# Mutating a nanobody against Cas2

The target is the CRISPR-associated endoribonuclease Cas2 from Gammaproteobacteria.

Target sequence: MNNHTPLLLCYDIRDPKRLQRVHNCVKKVGLALQYSVFYLEMSNADVTQLLNKLSTIIDASRDDIRTYAISRFEDITLLGASLLADGIQMFTHGEPILKKSS

Starting nanobody, numbered sequentially along the chain: QVQLVESGGGSVQAGGSLRLSCAASGQTSSILSLGWFRQAPGKEREGVAALLVEYGVPYYADSVKGRFTVSLDNAKNTVYLQMNSLKPEDTALYYCAAKVNTPSLTLKVSEFDYWGQGTQVTVSA

The predicted pose of the binder on its target:
Amino acid sequence: MNNHTPLLLCYDIRDPKRLQRVHNCVKKVGLALQYSVFYLEMSNADVTQLLNKLSTIIDASRDDIRTYAISRFEDITLLGASLLADGIQMFTHGEPILKKSS
Amino acid sequence: QVQLVESGGGSVQAGGSLRLSCAASGQTSSILSLGWFRQAPGKEREGVAALLVEYGVPYYADSVKGRFTVSLDNAKNTVYLQMNSLKPEDTALYYCAAKVNTPSLTLKVSEFDYWGQGTQVTVSA
Repeated sequence: MNNHTPLLLCYDIRDPKRLQRVHNCVKKVGLALQYSVFYLEMSNADVTQLLNKLSTIIDASRDDIRTYAISRFEDITLLGASLLADGIQMFTHGEPILKKSS
Repeated sequence: QVQLVESGGGSVQAGGSLRLSCAASGQTSSILSLGWFRQAPGKEREGVAALLVEYGVPYYADSVKGRFTVSLDNAKNTVYLQMNSLKPEDTALYYCAAKVNTPSLTLKVSEFDYWGQGTQVTVSA
């Protein structure tokens, strides 16, 4: 618990093949909120491992990967008026995080 | 409100090594990503290496992968570029850059907010 910082991972990948490869990696560990926006709740070491893997896929001269630290899932509703679609159902460890009311 | 000053450039023969330093001052706690870029005469500025500060994740352009290493000394607010096995095509003016808006892993020039004035690296055959 105390080693995890919830974050949003966002990416802009300019090539369709690289985009699919990035998506395939991130969907294994994150919850899709939008096409290229994922919610992650994992340790910094696991985030680092994910980012190192993604760095082998992207072309950083054309692509970017962004991370947005967020305080808590409940706070996403307040911060995410511009980042999250309303009504999105989120999951962690295979269990649903309750809808925006949790 | 970040200032960046590069140092460590110079002339070396092919196969040699140099270490570039970039000292950051001002609101250094706001720096979220760091980058090294280079510009050879008559060419556009290109990304060489980037560092996502929070996670310590680097990215390297293919042309330098395995030869260059980026690192950060937080206590000194200094980022380094260790350049090994230098080639004549590495000859360029090298710039340090900082991004303060969003932590991102990128080498797009347009994403970086603050730039140093550059340090020259010349590699002779």

All structures and binding effects described here are predictions, not measurements.

## 1. What do two aromatics and an acid do in CDR3?

The nanobody changes S to W at position 104, T to Y at position 106 and L to D at position 107. The original residues touch Cas2's R66, D64 and A60, respectively.

Computed binding goes down sharply, and no reliable pose emerges. The rings may crowd the loop, or the aspartate may be repelled by nearby target acids.

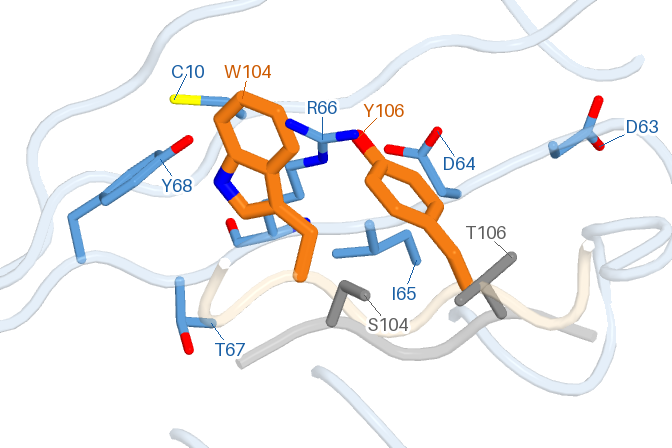
S to W at position 104 and T to Y at position 106, overlaid on the starting pose, with old side chains gray, new ones orange and Cas2 residues, including D64 and R66, blue. Only one of the repeated predictions is pictured each time, with dashes for its possible hydrogen bonds; some don't hold up in repeat predictions, and the text doesn't count them.

## 2. What if CDR2 loses a ring and CDR3 gains one?

This mutant has Y to L at position 59, P to F at position 103 and S to Q at position 104. Y59 lies against Cas2's S55, I58, D59 and A60, hydrogen bonding to the target backbone. P103 and S104 meet Cas2's T67 and R66.

Computed binding goes down. CDR3 adds contacts, but leucine lacks the tyrosine's hydroxyl and loses its hydrogen bonds, which may outweigh those gains.

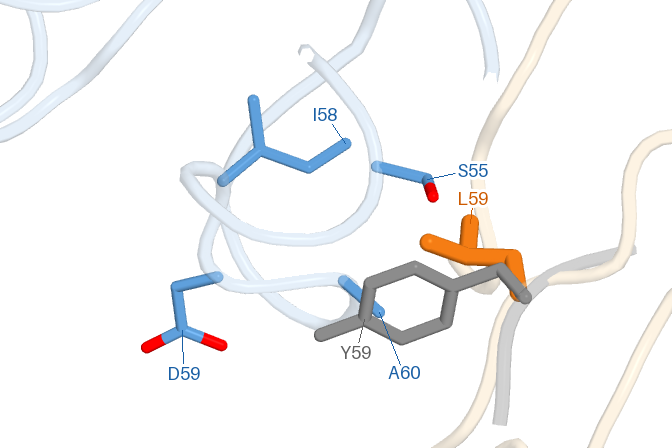
Y to L at position 59, beside Cas2's S55, I58, D59 and A60.

## 3. What if the ring goes to position 105?

The mutations are Y to S at position 59, L to F at position 105 and E to L at position 111. Y59 bonds to Cas2's I58 and A60, L105 pairs backbones with its I65, and E111 forms a salt bridge with its R66.

Computed binding holds about level. S59 and L111 hardly reach the target, and the nanobody's K108 also loses a salt bridge. F105, however, nestles against Cas2's L51, S55, I58 and I65, and covering this largely hydrophobic patch may offset the losses.

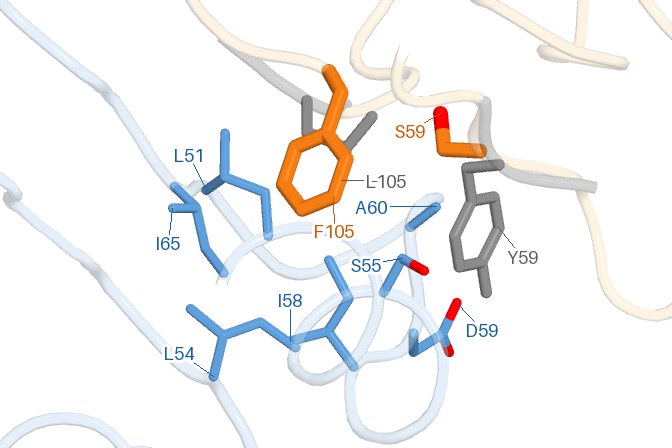
L to F at position 105 and Y to S at position 59, with Cas2's L51, S55, I58, A60 and I65.

## 4. How do smaller side chains fare?

Here Y to Q at position 55 joins Y to V at position 59 and L to V at position 105. Y55 rests on Cas2's N44, V47 and L51, while Y59 and L105 bond to the target backbone.

Down goes computed binding. Q55 touches Cas2's T48 and L51, V59 reaches only its A60, and V105 keeps the backbone bond. Losing both aromatic surfaces is a plausible cause.

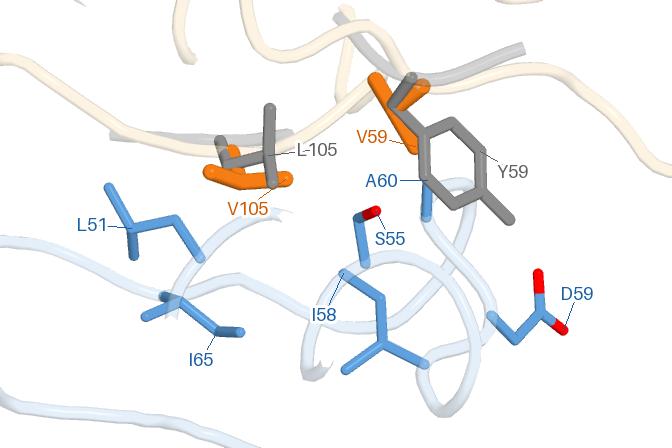
L to V at position 105 and Y to V at position 59, with Cas2's I58, A60 and I65.

## 5. What comes of adding a lysine and removing two hydroxyls?

This mutant combines L to K at position 32, T to I at position 102 and S to A at position 104. L32, in CDR1, has no lasting target contact. T102 touches Cas2's R66 and Y68, and S104 touches the same arginine.

Computed binding goes up, and this mutant becomes the template for further mutations. K32 stays off the target, I102 rests on Cas2's Y68, A104 only grazes the surface, and L105 gains contact with Cas2's I58. The loop may sit more snugly, though no single mutation can be credited.

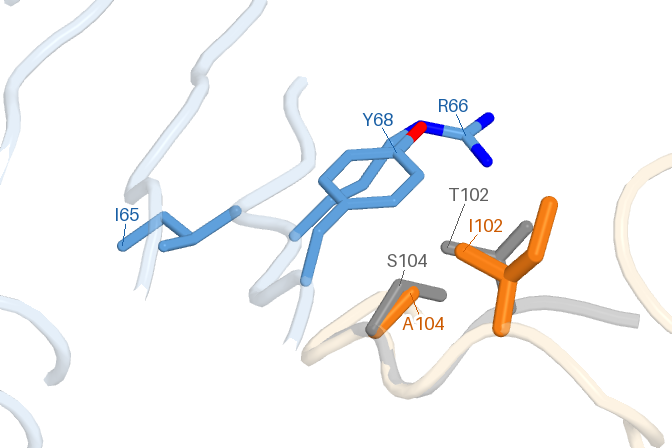
T to I at position 102 and S to A at position 104, with Cas2's I65, R66 and Y68.

## 6. Does position 101 matter?

The mutation is N to S at position 101, a CDR3 residue with no consistent partner on Cas2.

Computed binding is essentially unchanged. Serine finds no partner either, so the interface probably has little to gain or lose.

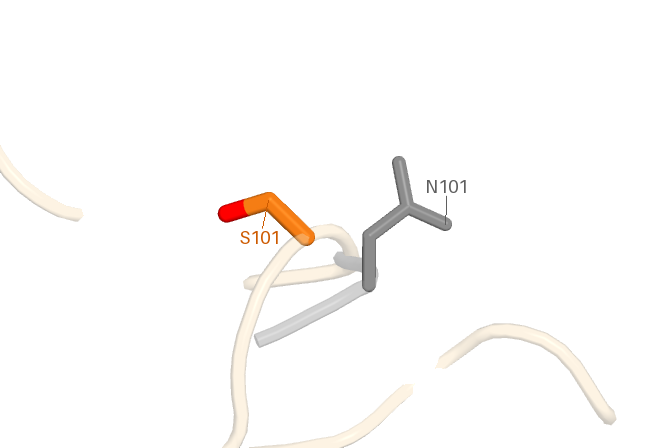
N to S at position 101, with no Cas2 residue near enough to show.

## 7. Can leucine stand in for a CDR2 tyrosine?

Y to L at position 55 replaces a ring that sits against the Cas2 helix carrying V47 and L51.

This sends computed binding down. Leucine touches Cas2's N44 and V47 but misses its L51, and the nanobody's V57 loses the target's N52. The broader tyrosine probably spans the helix better.

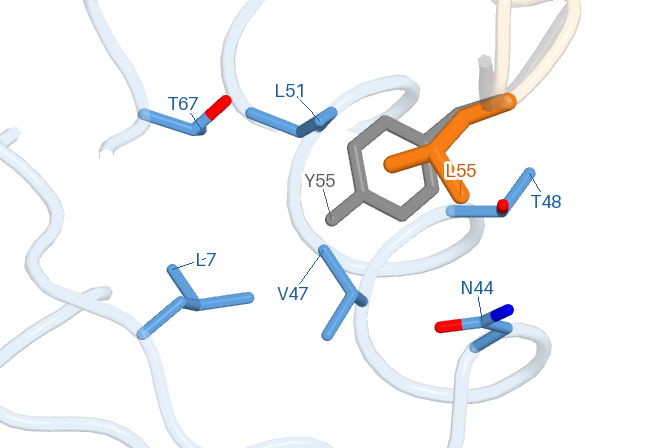
Y to L at position 55, with Cas2's N44, V47, T48 and L51.

## 8. What happens without the CDR3 proline?

P to V at position 103 alters a residue whose backbone hydrogen bonds to that of Cas2's T67.

Computed binding goes up, making this the new template. Valine forms the same bond, so the contacts do not explain the gain. Removing proline's ring may let the loop lie more comfortably along the target strand.

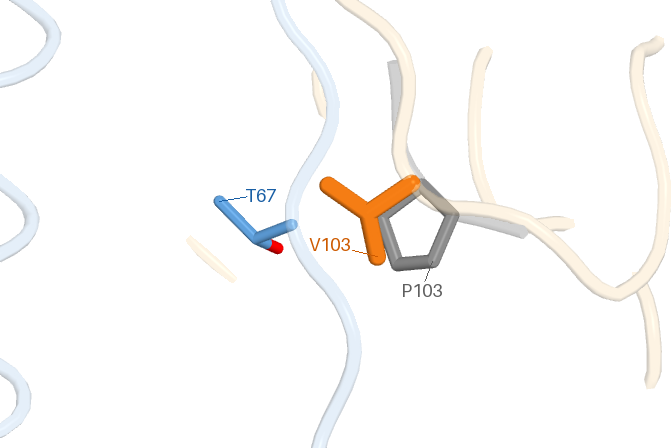
P to V at position 103 beside Cas2's T67, with the previous nanobody overlaid on the new pose.

## 9. How does a longer side chain suit position 57?

The mutation is V to L at position 57, where valine touches Cas2's T48, L51 and N52.

Little changes in computed binding. Leucine keeps the last two contacts, T106 gains hydrogen bonds to the target backbone, and L105 loses its packing against Cas2's I65. These shifts may cancel out.

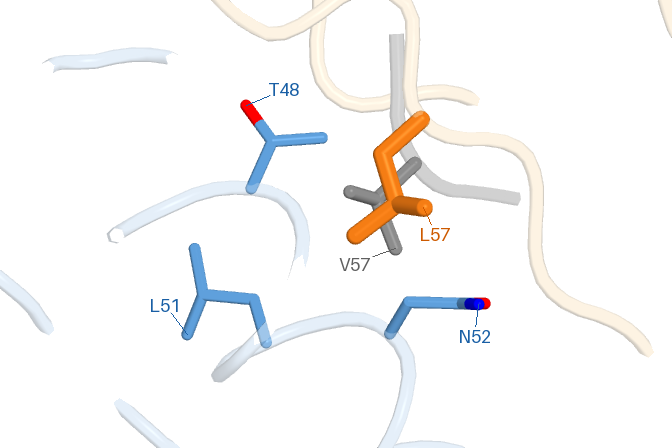
V to L at position 57, with Cas2's T48, L51 and N52.

## 10. Is one positive charge as good as another?

Next comes K to R at position 108. The lysine forms a salt bridge with Cas2's D64, touches its R62 and D63, and bonds to the R62 backbone.

Computed binding stays about the same. Arginine keeps the salt bridge but gives up the other contacts and approaches Cas2's positive R14 and R66. The retained charge pair may be enough.

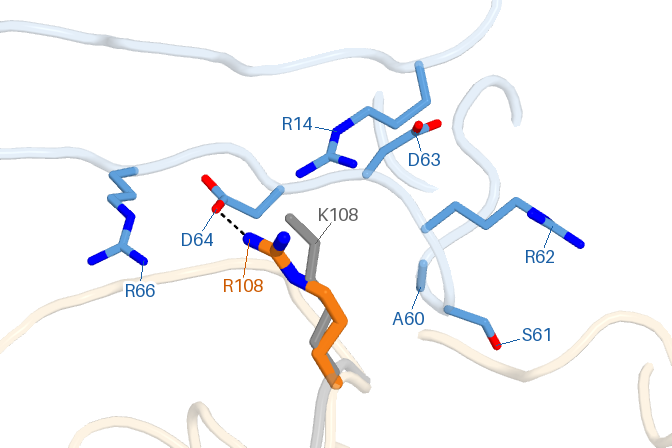
K to R at position 108, with Cas2's R14, R62, D64 and R66.

## 11. What does a charge in the middle of CDR3 do?

This mutant carries I to L at position 102, L to K at position 105 and L to V at position 107. I102 touches Cas2's Y68, L105 its S55 and I65, and L107 its A60.

Computed binding goes far down, with no dependable pose to inspect. The lysine is the likeliest culprit, since burying a charge against a hydrophobic patch is costly and the other swaps are conservative.

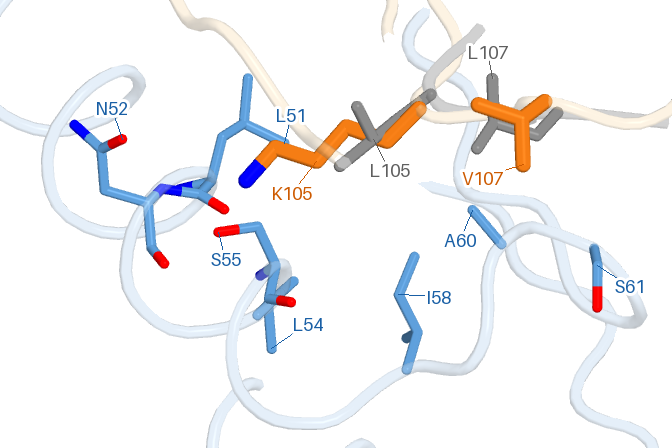
L to K at position 105 and L to V at position 107, overlaid on the template's pose near Cas2's L51, S55, I58 and A60.

## 12. What if position 102 reverts?

I to T at position 102 restores the starting residue where isoleucine meets Cas2's Y68.

Computed binding barely moves, and the template keeps isoleucine. Threonine touches the same tyrosine, while A104 now rests on Cas2's R66. This suggests that mutant 5 owed its gain more to its other mutations.

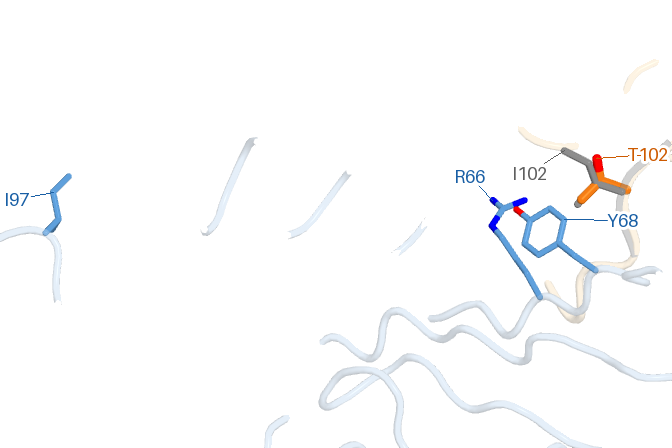
I to T at position 102, with Cas2's R66, Y68 and I97.

## 13. What does an aromatic do in CDR1?

S to F at position 29 enlarges a residue with no stable target contact.

The result is similar computed binding. Phenylalanine makes no lasting contact either, presumably because it sits too far from Cas2.

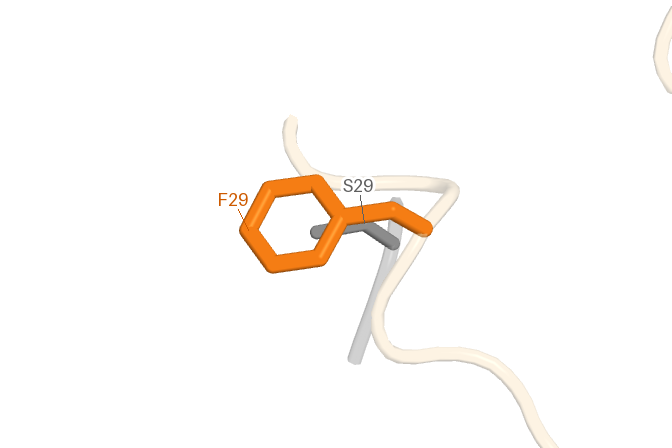
S to F at position 29, with no Cas2 residue near enough to show.

## 14. Can a tyrosine and a lysine trade places?

The mutations are Y to K at position 55, I to L at position 102 and K to Y at position 108. Y55 covers Cas2's V47, T48 and L51, I102 touches its Y68, and K108 pairs with its D64.

Computed binding goes down. K55 misses Cas2's V47, and Y108 merely brushes its A60, while L102 adds its R66. The lost salt bridge and thinner helix contact probably outweigh new backbone bonds elsewhere.

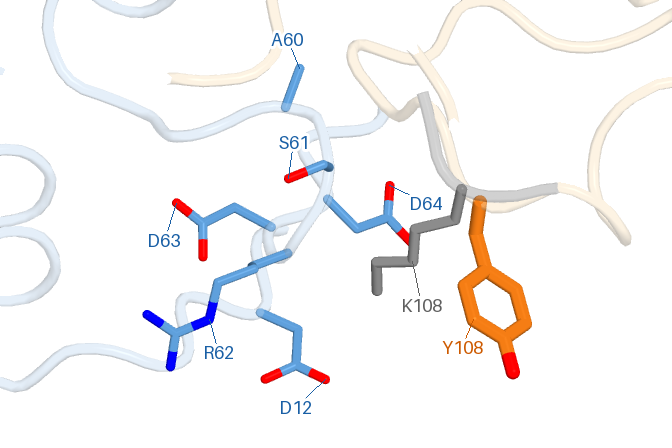
K to Y at position 108, with Cas2's A60, R62, D63 and D64.

## 15. What if polar and greasy residues are redistributed?

This mutant has V to S at position 57, L to S at position 105 and T to I at position 106. V57 lies on the Cas2 helix, L105 against the target's S55 and I65, and T106 against its D64.

Computed binding goes down steeply, leaving no trustworthy pose. The serines probably strip away hydrophobic packing, and isoleucine may be a poor neighbor for an aspartate.

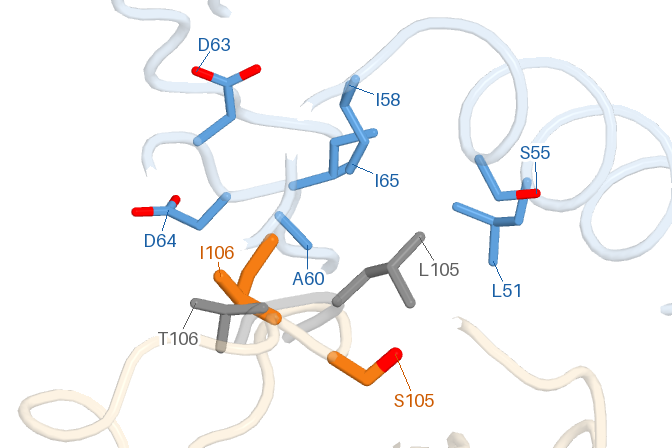
L to S at position 105 and T to I at position 106, overlaid on the template's pose near Cas2's S55, D64 and I65.

## 16. How do three nonpolar replacements fare?

Y to F at position 55 accompanies Y to I at position 59 and L to P at position 105. Y55 covers Cas2's V47, T48 and L51, and Y59 by now only skims the target. L105 pairs backbones with Cas2's I65.

Computed binding goes down a long way. F55 loses the target's T48, and I59 remains marginal. P105 touches Cas2's I58 and I65 but has no amide hydrogen to donate. Its backbone bond disappears, which may unsettle the loop.

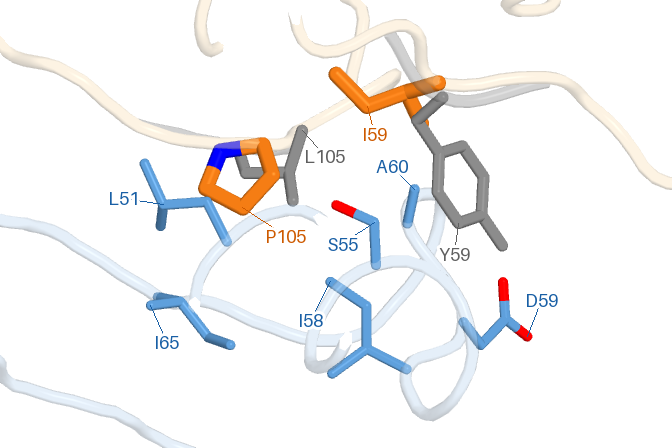
L to P at position 105 and Y to I at position 59, with Cas2's S55, I58, A60 and I65.

## What Cas2 wants from a binder

The best design is mutant 8, with computed binding far above the start. It carries L to K at position 32, T to I at position 102, P to V at position 103 and S to A at position 104.

Final sequence: QVQLVESGGGSVQAGGSLRLSCAASGQTSSIKSLGWFRQAPGKEREGVAALLVEYGVPYYADSVKGRFTVSLDNAKNTVYLQMNSLKPEDTALYYCAAKVNIVALTLKVSEFDYWGQGTQVTVSA

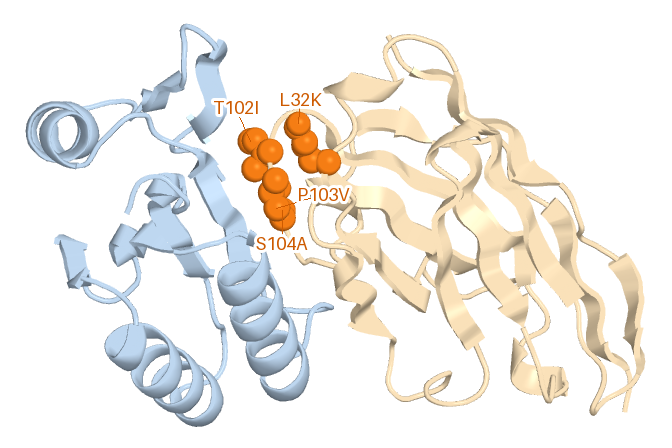
The final complex, with Cas2 pale blue, the nanobody pale orange and the mutated side chains as orange spheres.

The predictions favor a CDR3 that runs along the target strand and its adjoining loop, with positions 103, 105 and 107 bonding backbone to backbone with Cas2's T67, I65 and A60. Valine is preferred over proline at 103. Position 105 appears to want a large hydrophobe such as leucine or phenylalanine, and 104 a small residue, while 102 accepts isoleucine or threonine. Lysine or arginine at 108 pairs with Cas2's D64, and glutamate at 111 with its R66, although mutant 3 holds level without either bridge. In CDR2, they favor tyrosine at 55 and valine or leucine at 57 against the target helix.

They argue against shrinking Y55 to leucine. Less certainly, because these mutations came in groups, they also disfavor lysine, serine or proline at 105, bulk at 104 and 106, and an acid at 107.